Mutating a nanobody against a heavy-metal transporting ATPase

The starting design is a 121-residue nanobody that lays its CDR3 loop along a strand and a neighboring helix of its target, a heavy-metal cation transporting ATPase from Bacillaceae, possibly one domain of it. Every structure and effect described here comes from computation, not measurement.

Target: MKEMTIFIKEATSEQPVQTLETILMKMDGIERALVDIEDGEVKITYNENQLSQEQIFLRIKQSGMHPSDGGQ

Starting nanobody: QVQLVESGGGLVQPGGSLRLSCAASGIDFIIEAMGWYRQAPGKQRELVARSASSGSIEYADSVKGRFTISRDNDKSTVYLQMNSLKPEDTAVYYCNIEWRLPGLGITRKSWGQGTQVTVSS

Folding the sequences together gives this model.
């Protein structure tokens, strides 16, 4: 299991957070996620043998959200 | 959406006591944990105490034996009893709740507005 931290500027309001929750719940290999709705920080615990960080990042982008990995 | 209402902060002398409380309200939420963090000027927000719905309790080393977290589950309220207060405890104290919607497995963190605690002679 590995953990990644990303920031999603949209993940501070109800509908984008529900979209994100739905996306992550459907991905095999996601163990858990914690969304901080104050600043859009998302910590994702995943099985690195089933999913890569890049696959998770891409899937979130495909939903129309804007993830970043540096907290910029 | 969950709303948090904090109270109990203030100014006290070293050796004094304060009791913080934080009530969570909202529709159809499931609480995973409630707790307290603090942030002093120029520092990062740090965990003070966390009470998980599993029964697990965590304290920062700097407050063990002086602070006690407790919950009233019927009122969705968390308390922090702070005894033997020191100037180093001066900070804005934030209530924190970890929660999820029924049917969703991903946890959200929400924060209170913060309450100032000042320990000074």
């Amino acid at each position: 299991m590995k953990e990644m931290t990303i920031f999603i500027k949209e993940a501070t309001s109800e509908q984008p957070v529900q979209t994100l929750e739905t996306i992550l719940m459907k991905m095999d290999g996601i163990e858990r996620a914690l969304v901080d709705i104050e600043d859009g920080e998302v910590k994702i615990t995943y099985n690195e043998n089933q999913l890569s960080q890049e696959q998770i990042f891409l899937r979130i982008k495909q939903s129309g959200m804007h993830p970043s990995d540096g907290g910029q | 959406q969950v709303q948090l209402v904090e109270s109990g902060g203030g100014l006290v002398q070293p050796g004094g006591s304060l009791r913080l409380s934080c009530a969570a309200s909202g529709i159809d939420f499931i609480i995973e944990a409630m707790g307290w963090y603090r942030q002093a000027p120029g520092k990062q927000r740090e965990l003070v105490a966390r009470s998980a719905s599993s029964g697990s309790i965590e304290y920062a080393d700097s407050v063990k034996g002086r602070f006690t977290i407790s919950r009233d589950n019927d009122k969705s309220t968390v308390y922090l009893q702070m005894n033997s207060l020191k100037p180093e405890d001066t900070a804005v104290y934030y209530c924190n709740i970890e929660w999820r919607l029924p049917g969703l497995g991903i946890t959200r963190k929400s924060w209170g507005q913060g309450t100032q605690v000042t320990v000074s002679s």

Numbering is sequential along each chain, with no antibody scheme. Binder T107 and K109 pair backbone to backbone with target A33, V35 and I37, while their side chains rest on L34 and D36. Binder L101, L104 and I106 meet the target helix, and R108 forms salt bridges with its E14 and E21. In the framework, R45 pairs with target E38 and W111 hydrogen bonds to target D36.

Each variant is made from and compared with the incumbent, the best design so far. All mutations are in the binder's CDR3.

Problem. What does G105Q+T107I do to the starting design?

Solution. The pair is predicted to be beneficial and becomes the incumbent. G105 only grazes target M25, whereas Q105 rests against it and makes a backbone hydrogen bond to target E21. I107 keeps threonine's backbone pairing and offers target L34 a more hydrophobic partner. Between them, binder I106 gains target L20, V35 and a backbone hydrogen bond to E21, though it leaves L24, and binder L104 leaves M25. The loop seems to settle better against the helix, but neither mutation can be credited alone.

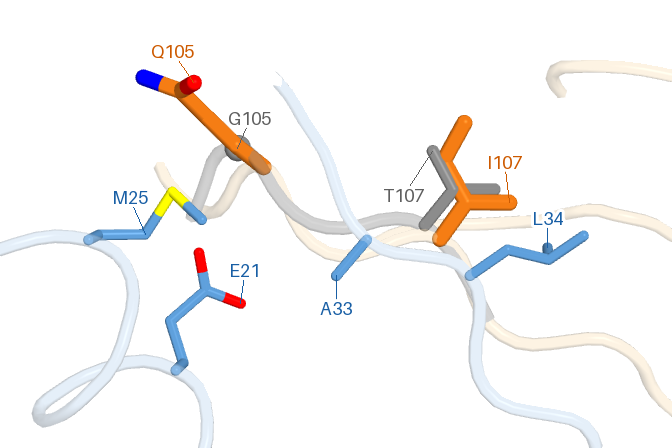
G105Q+T107I beside target E21, M25, A33 and L34, with old side chains gray, new ones orange and target residues blue. Here and below, any dashes link polar atoms that lie close in one sampled model; the discussion ignores those that don't recur across predictions.

Problem. How does L104G compare with the incumbent?

Solution. It is predicted to be neutral, so L104 stays. The leucine lies against target Q18 and E21, while glycine just brushes E21. A hydrophobic side chain probably gains little from these polar neighbors.

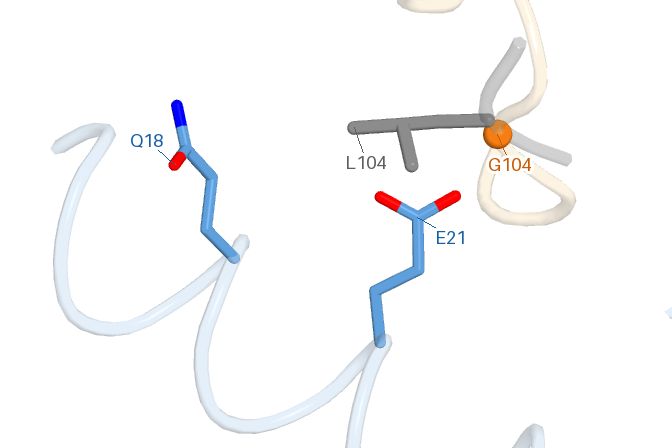
L104G with target Q18 and E21.

Problem. What follows from shortening the side chain with I107V?

Solution. The calculation shows no real preference, and I107 remains. Valine preserves the backbone bonds to target A33 and V35 and the contact with L34. Both residues branch at the beta carbon, which suits a strand, and the extra carbon of isoleucine appears dispensable.

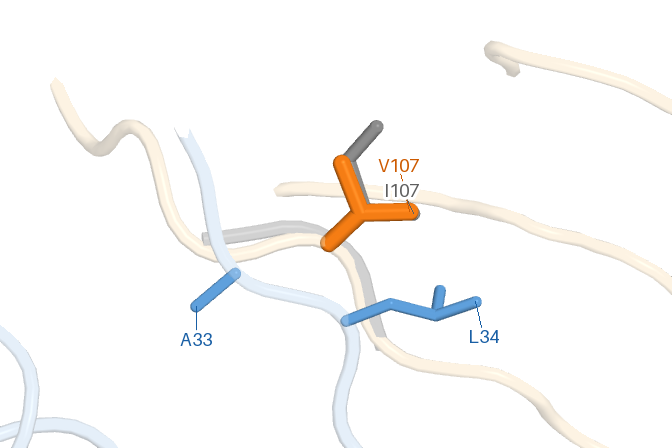
I107V with target A33 and L34.

Problem. K109R exchanges one positive side chain for another. What is the effect?

Solution. It is expected neither to help nor to hurt, and the incumbent keeps K109. Like lysine, arginine lies across target L34 and D36 and pairs its backbone with V35 and I37. Its broader charged tip finds no new partner.

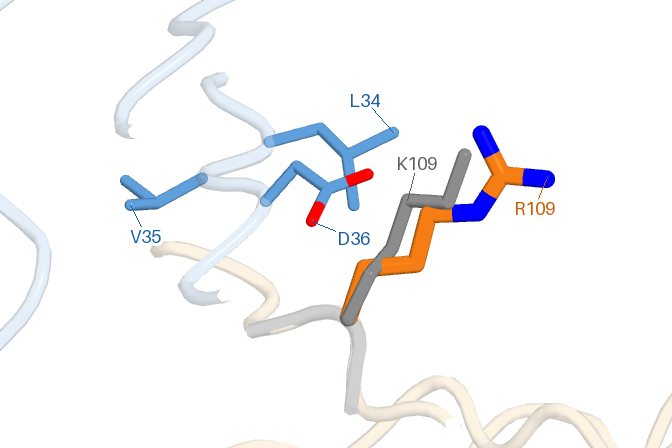
K109R with target L34, V35 and D36.

Problem. How does L101N+K109F fare?

Solution. The calculation strongly disfavors it, and it is dropped. In the incumbent, L101 lightly touches target E14 and Q18, while K109 belongs to the strand pairing. The variant cannot be placed reliably on the target, so there are no new contacts to read. A rigid ring may fit poorly over target L34 and D36, but this variant does not separate the mutations.

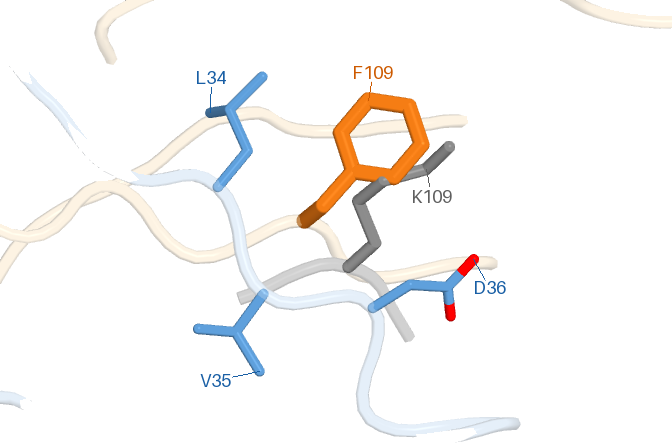
The K109F mutation with target L34, V35 and D36.

Problem. What happens when R108E reverses a charge?

Solution. It is predicted to be highly deleterious and is discarded. R108 bridges to target E14 and E21 and lies against V17 and I37, whereas the glutamate variant has no dependable modelled pose. A negative charge between two acids, beside hydrophobic side chains, is a plausible cause.

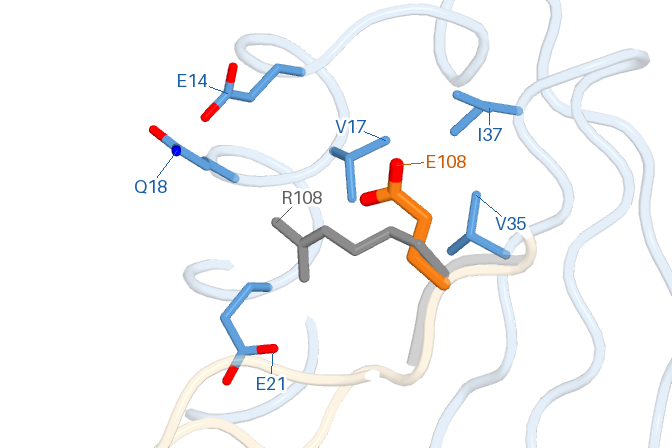
R108E with target E14, V17, Q18, E21, V35 and I37.

Problem. What about R108V at the same position?

Solution. This mutation is expected to help, and it joins the incumbent. Valine gives up both salt bridges and, of arginine's partners, retains just target I37, while binder I106 picks up target M25. The salt bridges are evidently unnecessary, so their loss alone cannot explain R108E. A reading that fits all three residues is that the site prefers a compact hydrophobic group, tolerates arginine's long stem and resists an acid.

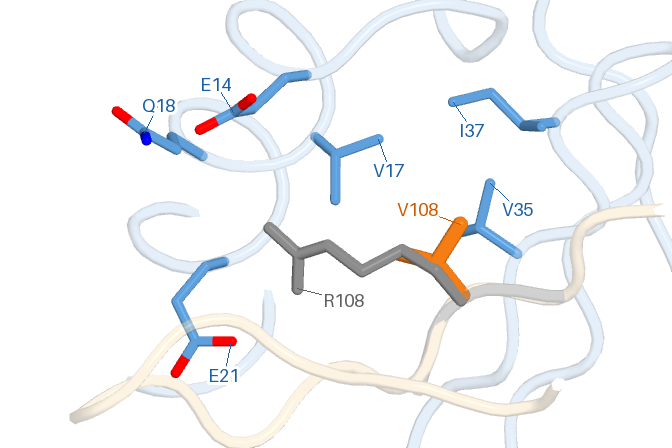
R108V with target E14, V17, Q18, E21, V35 and I37.

Problem. How does an aromatic ring, introduced by I107Y, change the picture?

Solution. It is expected to hurt badly, and I107 stays. Tyrosine retains the backbone bonds to target A33 and V35 and still meets L34; the only loss is binder I106's contact with target M25. These contacts do not explain so large an effect, though a bulky ring may suit the site less than a small branched side chain.

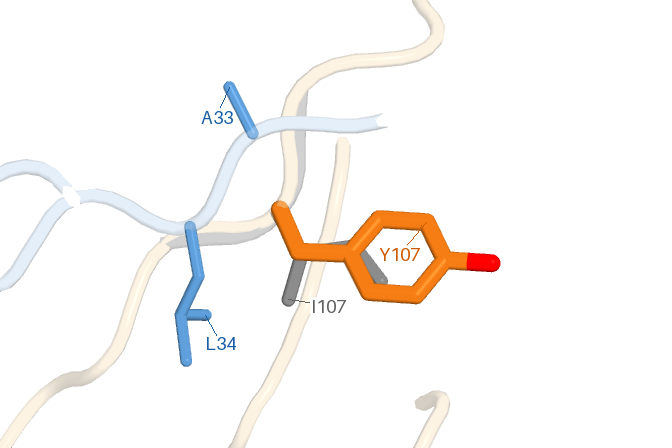
I107Y with target A33 and L34.

Problem. With V108 now in place, what does I107V do?

Solution. Again the prediction is neutral, leaving the incumbent unchanged. The strand pairing and the contact with target L34 persist. Binder I106 loses target M25 here too, which suggests that this loss is not what makes tyrosine so costly.

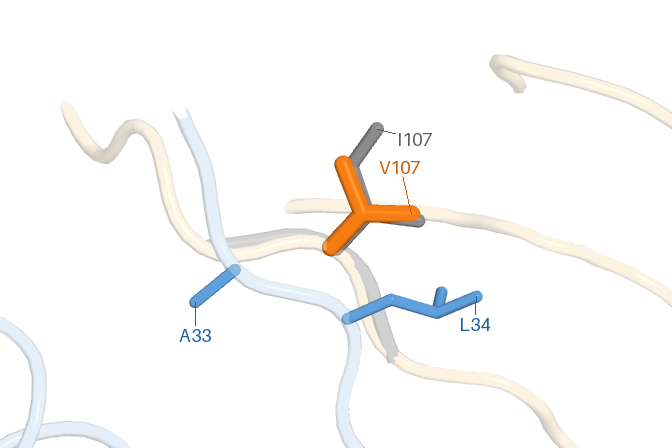
I107V with target A33 and L34.

Problem. What is the consequence of I106A?

Solution. The mutation is heavily disfavored by the calculation and is not kept. I106 reaches between the target's helix and strand, touching L20, E21, M25, A33 and V35. With alanine, the model finds no trustworthy arrangement of the complex. A methyl group probably cannot fill this largely hydrophobic groove, which points to I106 as an anchor.

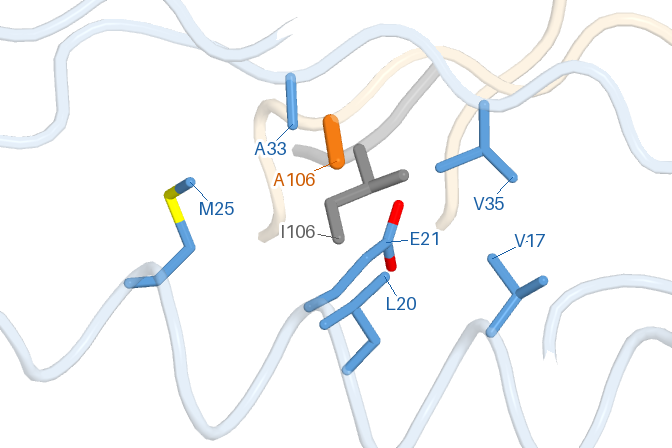
I106A with target V17, L20, E21, M25, A33 and V35.

Problem. How does L101N+Q105H compare?

Solution. The pair is predicted to be neutral and is not adopted. L101 now rests on target E14 and Q18, and asparagine only skims Q18. H105 keeps the backbone bond to target E21 and the contact with M25, and adds another hydrogen bond to E21, while binder I106 loses M25. Gains and losses may cancel. Since N101 is tolerated here, K109F becomes the likelier cause of the earlier setback, although the backgrounds differ.

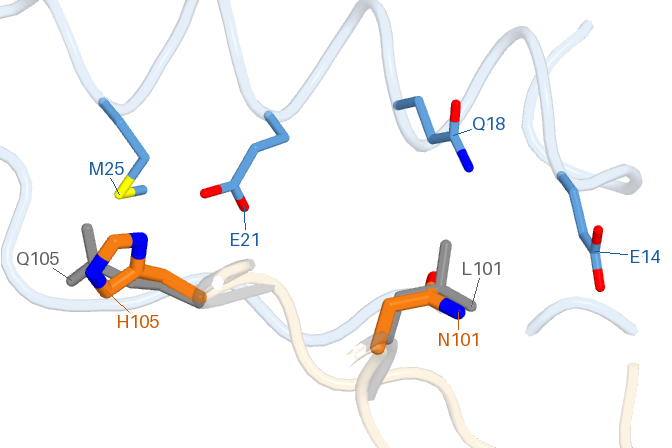
L101N+Q105H with target E14, Q18, E21 and M25.

Problem. What does removing a charge with K109M do?

Solution. The calculation is essentially indifferent, so K109 stays. In this incumbent the lysine forms a salt bridge with target D36. Methionine loses it but still lies over L34 and D36 and keeps the backbone bonds to V35 and I37. Together with K109R, this suggests that a long, flexible side chain matters more than charge.

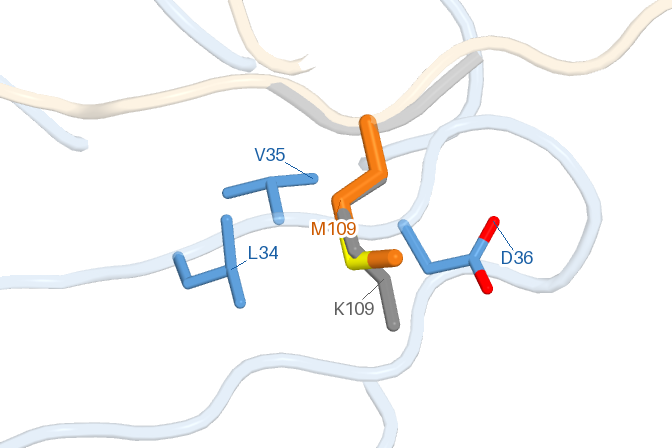
K109M with target L34, V35 and D36.

Problem. How does I107P fare?

Solution. It is predicted to be severely deleterious and is set aside. Proline still touches target L34 and bonds to the backbone of V35, but the bond to A33 disappears, and binder I106 loses target L20. Proline has no backbone NH to donate, so it likely frays the strand pairing right beside the anchor.

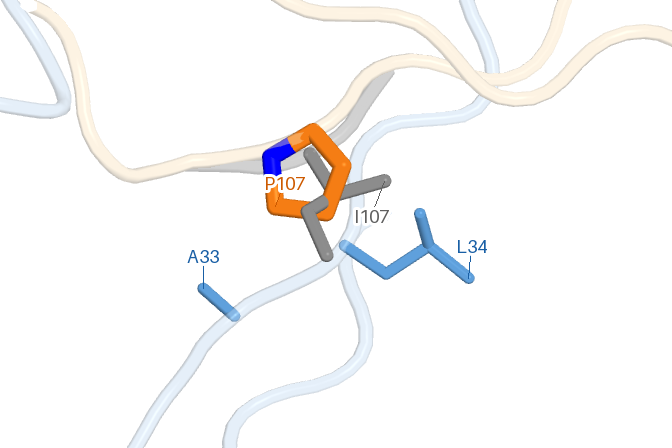
I107P with target A33 and L34.

Problem. W99Y exchanges one aromatic residue for another. What results?

Solution. The calculation favors it, and Y99 enters the incumbent. W99 has no consistent contact with the target, whereas tyrosine lies against target E14 and hydrogen bonds to it. Binder S110 also comes to touch target I37. The hydroxyl plausibly gives the acid a partner that tryptophan is not placed to supply.

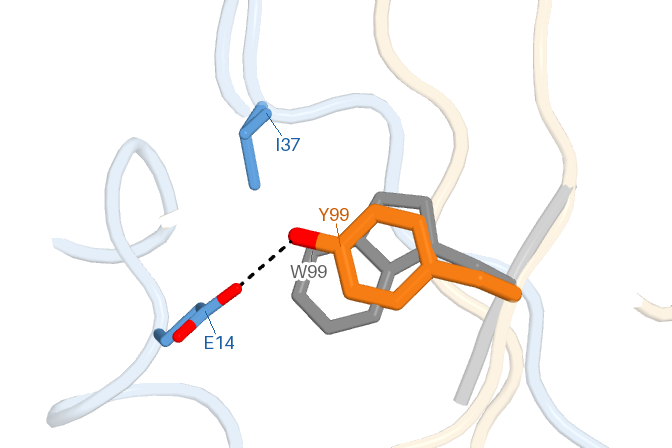
W99Y with target E14 and I37.

Problem. What does I107P do once Y99 is present?

Solution. It is again expected to hurt greatly, and the incumbent stands. The backbone bond to target A33 goes as before. This time binder Y99 also loses target E14, and binder R45 loses its salt bridge with target E38, suggesting that a flaw in the strand can unsettle distant contacts.

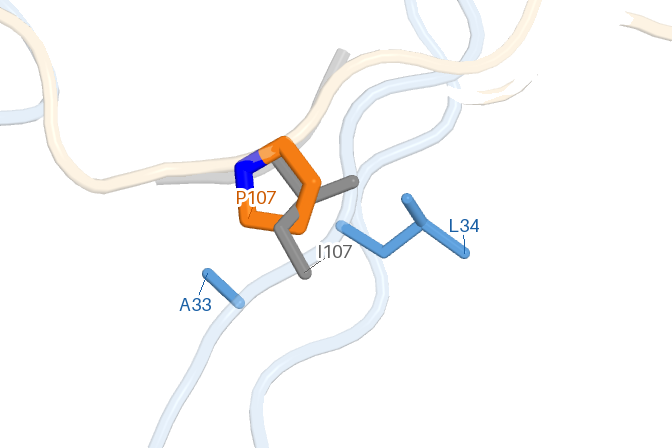
I107P with target A33 and L34.

Problem. What is the effect of placing a positive charge with Y99R?

Solution. The change is strongly disfavored by the calculation, so Y99 is retained. Arginine forms no salt bridge with target E14 and merely grazes I37. Other contacts go as well: binder I106 with target M25, V108 with V17, and S110 with I37. Tyrosine's ring may both position its hydroxyl and support the loop in a way that a flexible charged chain cannot.

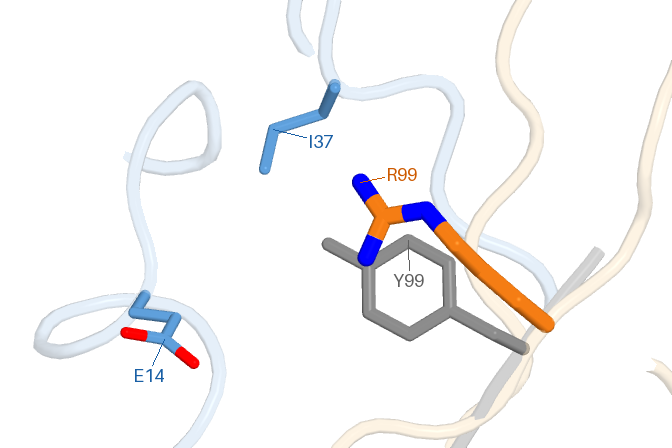
Y99R with target E14 and I37.

The best design overall carries W99Y+G105Q+T107I+R108V. The calculation favors it over the start by a wide margin, and its interface is predicted with confidence.

Final nanobody: QVQLVESGGGLVQPGGSLRLSCAASGIDFIIEAMGWYRQAPGKQRELVARSASSGSIEYADSVKGRFTISRDNDKSTVYLQMNSLKPEDTAVYYCNIEYRLPGLQIIVKSWGQGTQVTVSS

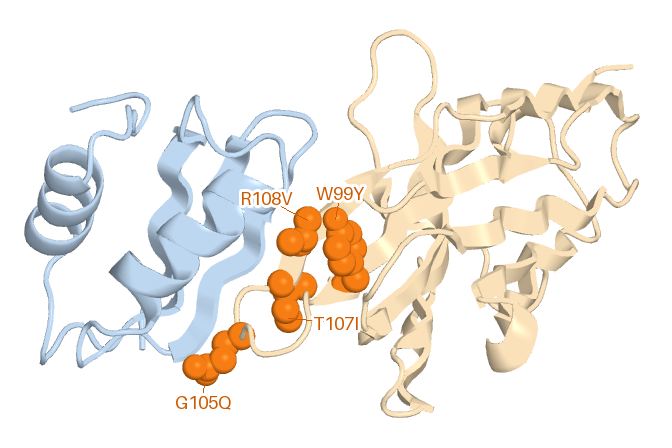
The whole final complex, with the target pale blue, the binder pale orange and side chains that differ from the start as orange spheres.

Against this target, the predictions favor a CDR3 that pairs with the strand while filling the hydrophobic groove beside it. Binder positions 107 and 109 supply the backbone bonds. Position 107 suits isoleucine or valine, and 109 accepts lysine, arginine or methionine. Position 106 needs hydrophobic bulk such as isoleucine to reach target L20, A33 and V35, and 108 does best with valine against target V17 and I37.

At the edges, the predictions favor tyrosine at binder position 99, hydrogen bonded to target E14. Glutamine at 105 lies along target E21 and M25, while 101 and 104 appear more forgiving. Framework R45 and W111 keep their contacts with target E38 and D36, though neither is tested by mutation.

The choices to avoid are proline or tyrosine at binder position 107, alanine at 106, glutamate at 108, arginine at 99 and possibly phenylalanine at 109. Although the target surface is acidic, the predictions reward backbone pairing and hydrophobic fit more than positive charge.